# Mutating an antibody Fv against an AlpA family phage regulatory protein

The target was an AlpA family phage regulatory protein from Deefgea.

Target sequence: MRNYSDLQSGNNTAPASPWLTMGELTQRFKVTRASVYRWIANESFPAPVKFGRAARFEVAAVTAWEAKKIGGAQ

Starting Fv, numbered sequentially along each chain: VH: EVKLLESGGGLVQPGGSQKLSCAASGFFIGEFRLSWVRQAPGKGLEWIGEIMPDSGTTNYTPSLKDKFIISRDNAKNTLYLQMSKVRSEDTALYYCARGFPGAMVYWGQGTTLTVSS VL: DIVMTQAAFSNPVTLGTSASISCRSSKSLLSSSNYKYLYWYLQKPGQSPQLLIYQVSKRFSGVPDRFSSSGSGTDFTLRISRVEAEDVGVYYCAQSNEYPNTFGGGTKLEIK

All structures and outcomes came from comparing computed predictions of the complex, and none was measured.

## Trial 1: Heavy-chain F100Y

With heavy-chain F100Y in CDR-H3, the Fv was predicted to bind more weakly than the starting design. The phenylalanine had nestled among target F29, W39, W65, E66, K69 and I70, whereas the tyrosine variant could not be placed reliably. Burying a hydroxyl among these aromatic rings and aliphatic segments probably carried a desolvation cost. The starting design remained the running best.

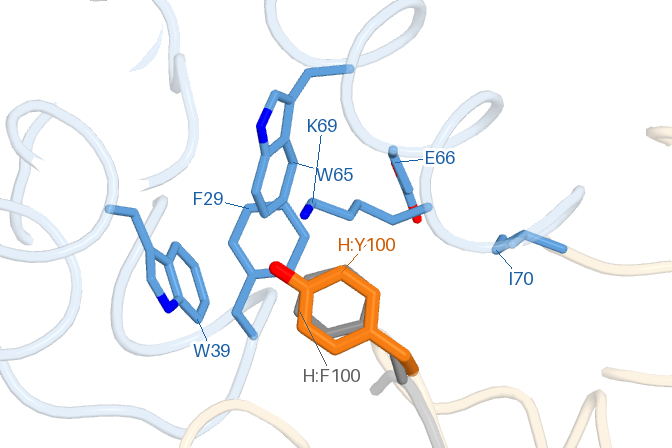
Heavy-chain F100Y, with the old side chain in gray, the new one in orange, and target F29, W39, W65, E66, K69 and I70 in blue. In every panel, a dashed line is a polar contact in that particular model; the text follows the consensus of the predictions, so the two can differ.

## Trial 2: Heavy-chain F32T and Y106L

Pairing heavy-chain F32T in CDR-H1 with Y106L in CDR-H3 left predicted binding about the same, and neither was kept. The phenylalanine had rested against target K69, and the tyrosine had hydrogen-bonded to the backbone of target G71. Neither replacement held a steady contact.

The Fv shifted, separating heavy-chain V105 from target I70 and bringing heavy-chain R98 near the like charge of target K69. New contacts may have compensated: heavy-chain R33 hydrogen-bonded to the backbone of target K30, and light-chain S61 met target G71.

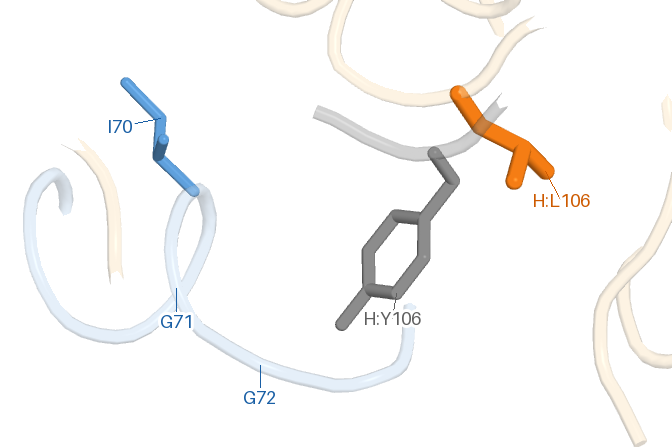
Heavy-chain Y106L beside target I70, G71 and G72.

## Trial 3: Light-chain S32G

The light-chain S32G variant, altered in CDR-L1, was predicted to bind more weakly and was set aside. The serine had formed a hydrogen bond with target Q27, and the glycine variant gave no dependable arrangement. Loss of that bond could have contributed, but so could the extra backbone freedom that glycine gives a loop.

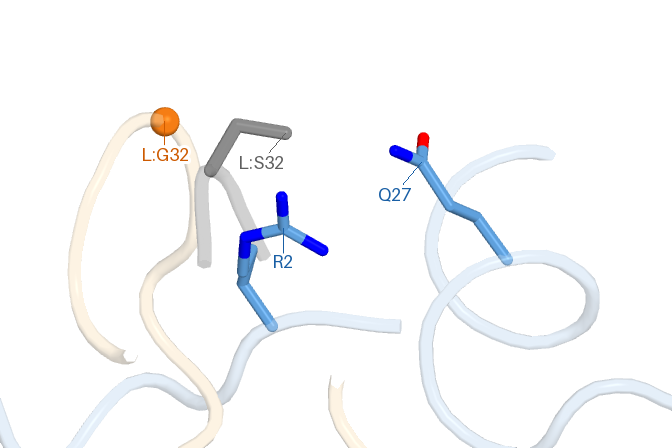
Light-chain S32G with target R2 and Q27.

## Trial 4: Light-chain Y99N

After light-chain Y99N in CDR-L3, the Fv was predicted to bind more tightly and became the running best. Neither residue touched the target consistently, so the contacts did not explain the gain. The hydrogen bond from light-chain S32 to target Q27 disappeared, suggesting that it was dispensable and that the earlier glycine penalty owed more to loop flexibility.

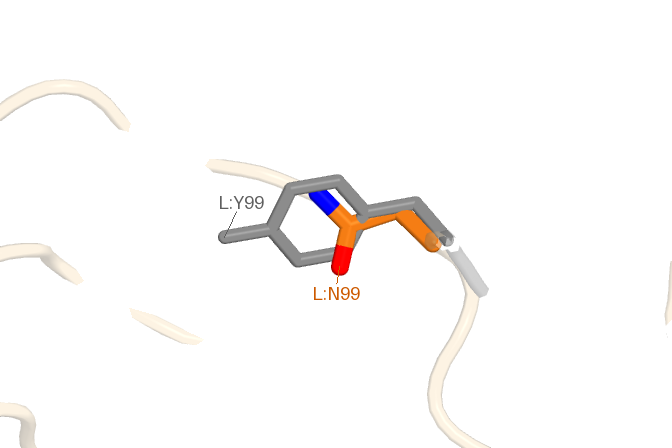
Light-chain Y99N, with the old binder laid onto the new pose and no target residue near enough to draw.

## Trial 5: Light-chain Q55H and F60Y

Light-chain Q55H and F60Y, both in CDR-L2, weakened predicted binding and were dropped. The glutamine had hydrogen-bonded to target E66, while histidine only leaned against it. Tyrosine preserved the phenylalanine's packing with target I70 and G71.

The Fv also moved, breaking contacts of heavy-chain V2, R98 and F100 with target A73, G72 and I70, respectively. The missing bond to the glutamate and the shift were both plausible causes, but neither mutation was tested alone.

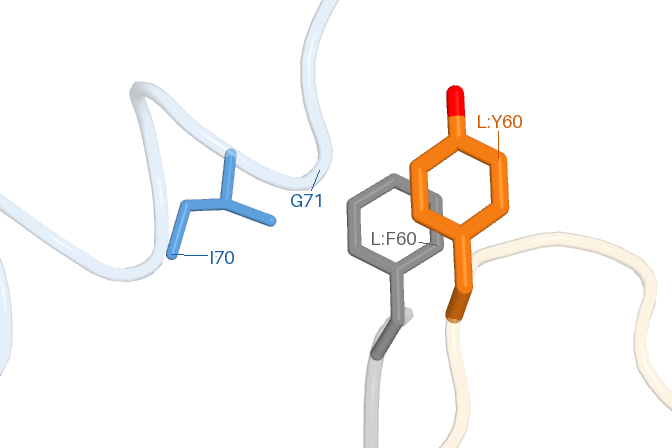
Light-chain F60Y next to target I70 and G71.

## Trial 6: Heavy-chain E31D and light-chain N34G

An Fv carrying heavy-chain E31D in CDR-H1 and light-chain N34G in CDR-L1 was predicted to bind much more weakly, so the running best stood. The glutamate had packed and formed a salt bridge with target R38, despite lying near the negative charge of target E43. The asparagine had only grazed target R28.

The variant's placement was uncertain. Aspartate, one methylene shorter, may have reached the arginine poorly, or glycine may have loosened CDR-L1; their effects could not be separated.

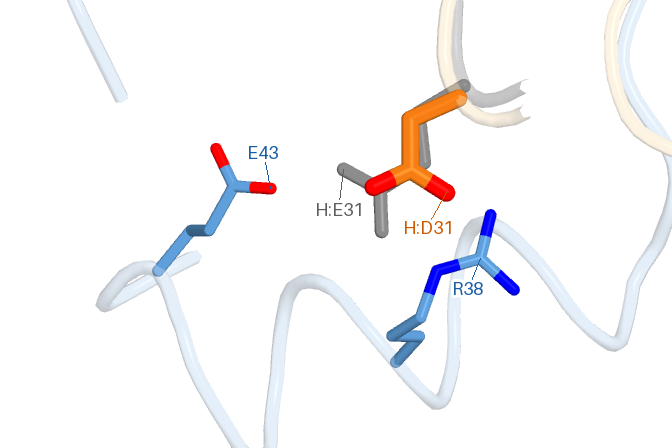
Heavy-chain E31D laid onto the earlier design's pose, with target R38 and E43.

## Trial 7: Heavy-chain F28T

Heavy-chain F28T in CDR-H1 made no appreciable difference to predicted binding and was not retained. Neither side chain engaged the target steadily, which probably explained the tolerance. Elsewhere, light-chain S33 gained a backbone hydrogen bond to target R28 without evident benefit.

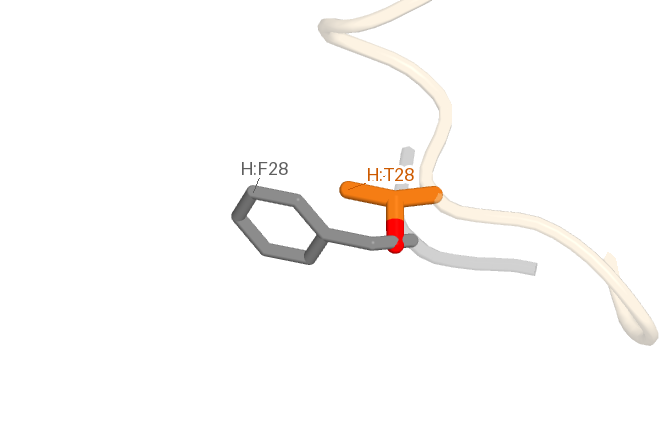
Heavy-chain F28T, with no target residue close enough to show.

## Trial 8: Heavy-chain P101L

Heavy-chain P101L in CDR-H3 produced a variant predicted to bind far more weakly. The proline had lain against target F29, and no trustworthy complex emerged with leucine. Since leucine is also hydrophobic, the proline's value probably lay in its compact shape or its restraint of the backbone beside heavy-chain F100. Proline stayed.

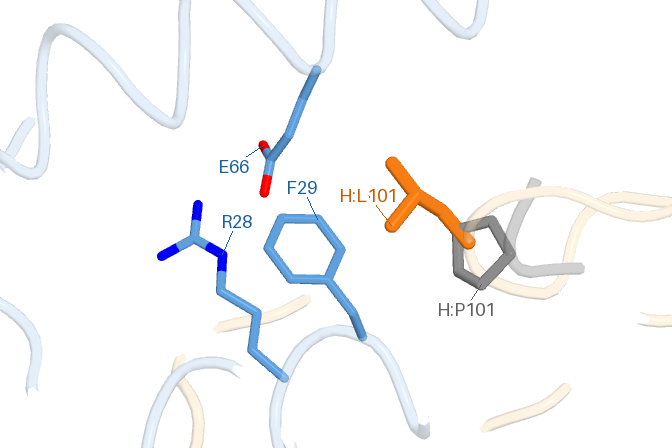
Heavy-chain P101L with target R28, F29 and E66.

## Trial 9: Heavy-chain V105F and light-chain Y35T

When heavy-chain V105F in CDR-H3 was combined with light-chain Y35T in CDR-L1, predicted binding fell sharply, and both were discarded. The valine had touched target I70. The tyrosine had packed against target R28, F29 and E66 and hydrogen-bonded to that glutamate.

New contacts could not be assigned with confidence. Phenylalanine may have crowded a space suited to valine, and threonine was probably too short to replace the tyrosine, but the blame could not be apportioned.

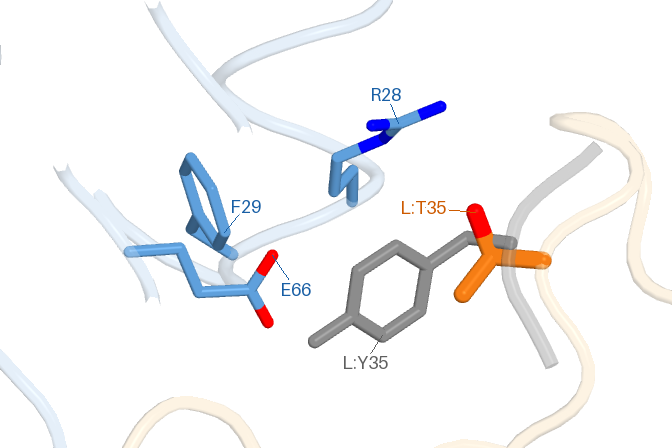
Light-chain Y35T laid onto the earlier design's pose, beside target R28, F29 and E66.

## Trial 10: Heavy-chain F100R

The heavy-chain F100R variant was predicted to bind much more weakly and was rejected. In the running best, the phenylalanine had been surrounded by target F29, W39, W65, K69 and I70; with arginine, the Fv found no clear seat. A positive charge was probably costly in a largely nonpolar site bordered by lysine. Together with the tyrosine result, this suggested a site intolerant of polarity.

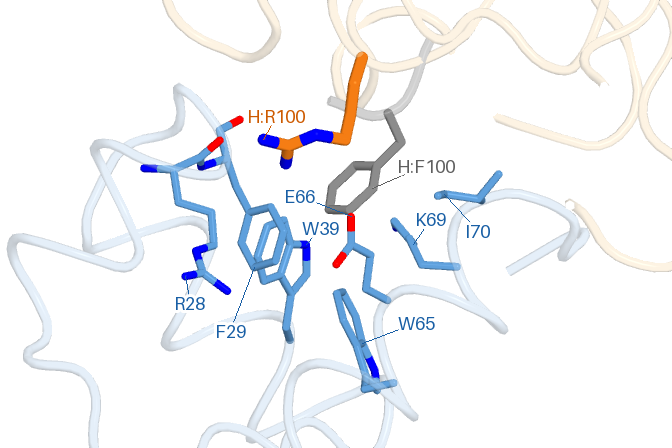
Heavy-chain F100R laid onto the earlier design's pose, among target R28, F29, W39, W65, E66, K69 and I70.

## Trial 11: Light-chain Y35L

With light-chain Y35L alone, the Fv was predicted to bind far more weakly, and tyrosine was retained. Its ring had covered target R28, F29 and E66 while its hydroxyl could bond to the glutamate. The leucine variant had no reliable binding geometry. Leucine offers neither a flat ring nor a side-chain hydrogen-bond donor, so hydrophobicity alone appeared insufficient.

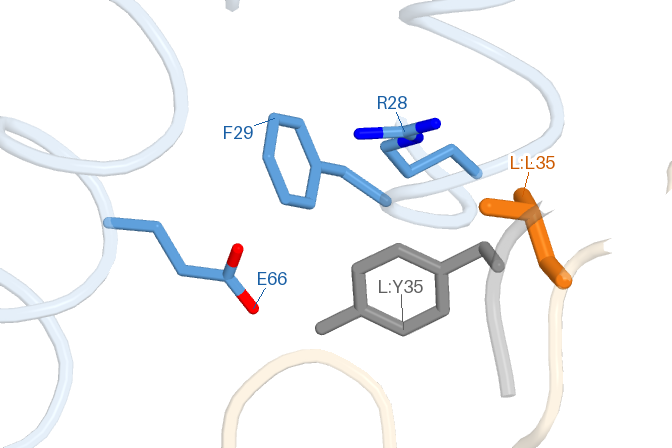
Light-chain Y35L laid onto the earlier design's pose, with target R28, F29 and E66.

## Trial 12: Heavy-chain G102H and light-chain S33T

Heavy-chain G102H in CDR-H3 and light-chain S33T in CDR-L1 gave an Fv predicted to bind more tightly, and both joined the running best. Neither original residue had made a lasting contact. Histidine now lay against target K30, while threonine touched target E24 and made a backbone hydrogen bond to target R28.

Heavy-chain R33 also gained hydrogen bonds to the backbone of target F29 and K30, although heavy-chain Y106 stopped packing against target G71. Fuller coverage of the target from E24 to K30 probably helped, but neither mutation could be credited individually.

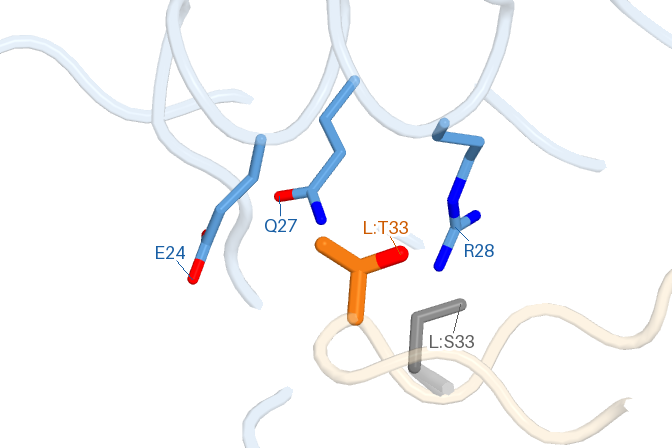
Light-chain S33T with target E24, Q27 and R28.

## Trial 13: Heavy-chain F32W

Heavy-chain F32W in CDR-H1 tightened predicted binding and was carried forward. By this stage the phenylalanine had no steady contact, whereas tryptophan reached target K69. The larger indole plausibly offered a better surface for the lysine's long side chain.

Heavy-chain R33 gained packing with target K30, light-chain S96 formed a backbone hydrogen bond to the same lysine, and light-chain T33 exchanged target E24 for Q27. Some of the benefit may therefore have been indirect.

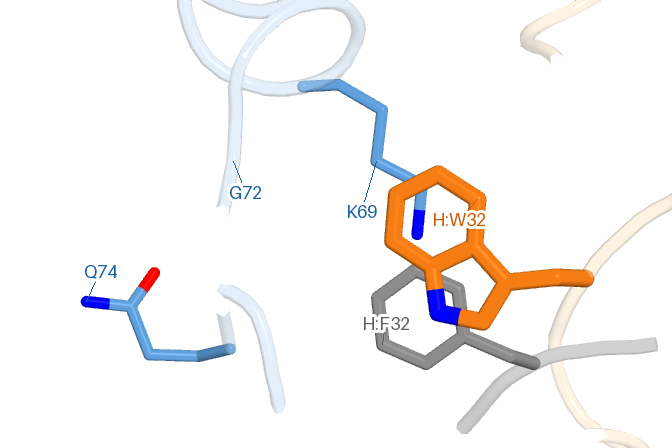
Heavy-chain F32W near target K69, G72 and Q74.

## Trial 14: Light-chain Y54K

Carrying the framework mutation light-chain Y54K, the Fv was predicted to bind much more weakly, leaving the running best unchanged. The tyrosine had pressed against target I70, and the lysine variant could not be positioned convincingly. A flexible, charged side chain was probably a poor substitute for a ring covering isoleucine.

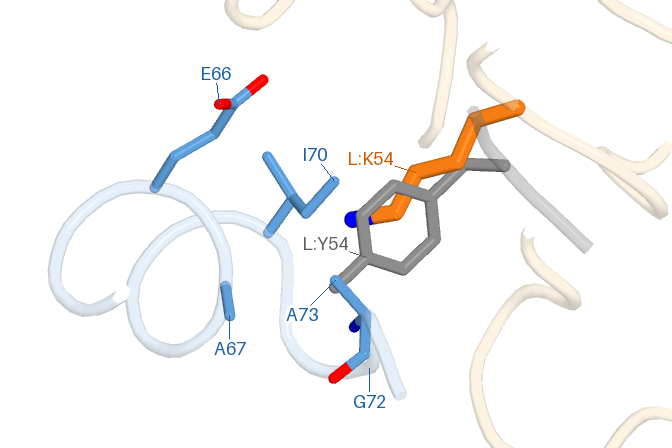
Light-chain Y54K with target E66, A67, I70, G72 and A73.

## Trial 15: Light-chain Y35L

Light-chain Y35L was repeated on the updated running best; the variant was again predicted to bind far more weakly and was dropped. The tyrosine had still held its packing with target R28, F29 and E66 and its hydrogen bond to the glutamate, and leucine again left the complex poorly defined. The intervening gains apparently could not replace these interactions.

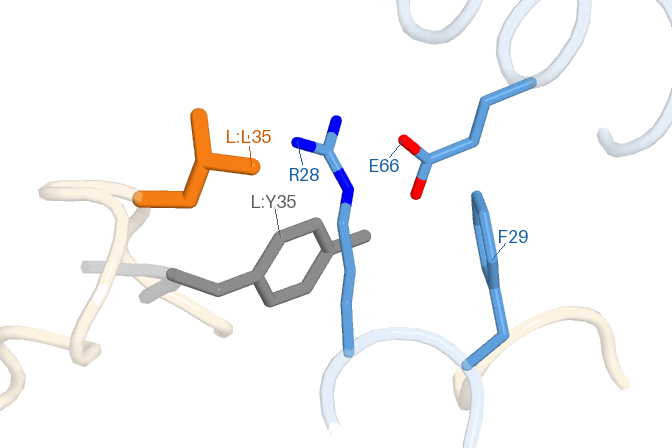
Light-chain Y35L beside target R28, F29 and E66.

## The final design

The best design overall had this sequence: VH: EVKLLESGGGLVQPGGSQKLSCAASGFFIGEWRLSWVRQAPGKGLEWIGEIMPDSGTTNYTPSLKDKFIISRDNAKNTLYLQMSKVRSEDTALYYCARGFPHAMVYWGQGTTLTVSS VL: DIVMTQAAFSNPVTLGTSASISCRSSKSLLSSTNYKYLYWYLQKPGQSPQLLIYQVSKRFSGVPDRFSSSGSGTDFTLRISRVEAEDVGVYYCAQSNENPNTFGGGTKLEIK

It carried heavy-chain F32W and G102H with light-chain S33T and Y99N. It was predicted to bind far more tightly than the starting Fv, and its interface was modelled with moderate confidence.

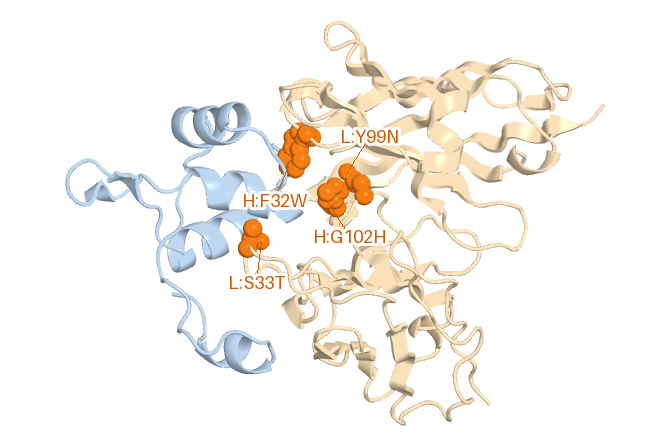
The final complex, with the target in pale blue, the binder in pale orange and the mutated side chains as orange spheres.

## What the target wanted from a binder

At the centre, the predictions favored a nonpolar aromatic ring at heavy-chain 100, facing target F29, W39 and W65, with proline beside it at heavy-chain 101. They also favored tyrosine at light-chain 35, for packing and a hydrogen bond to target E66, and at light-chain 54, over target I70. Less direct evidence, from paired mutations, supported keeping heavy-chain E31 by target R38, heavy-chain V105 by target I70 and light-chain Q55 by target E66.

Around this core, the predictions favored tryptophan at heavy-chain 32 against target K69, and the combination of heavy-chain H102 against target K30 with light-chain T33 against target Q27 and R28. Light-chain N99 was preferred without a direct contact to explain it. The changes to avoid were added polarity or charge at heavy-chain 100, leucine at heavy-chain 101 or light-chain 35, lysine at light-chain 54, and glycine at light-chain 32.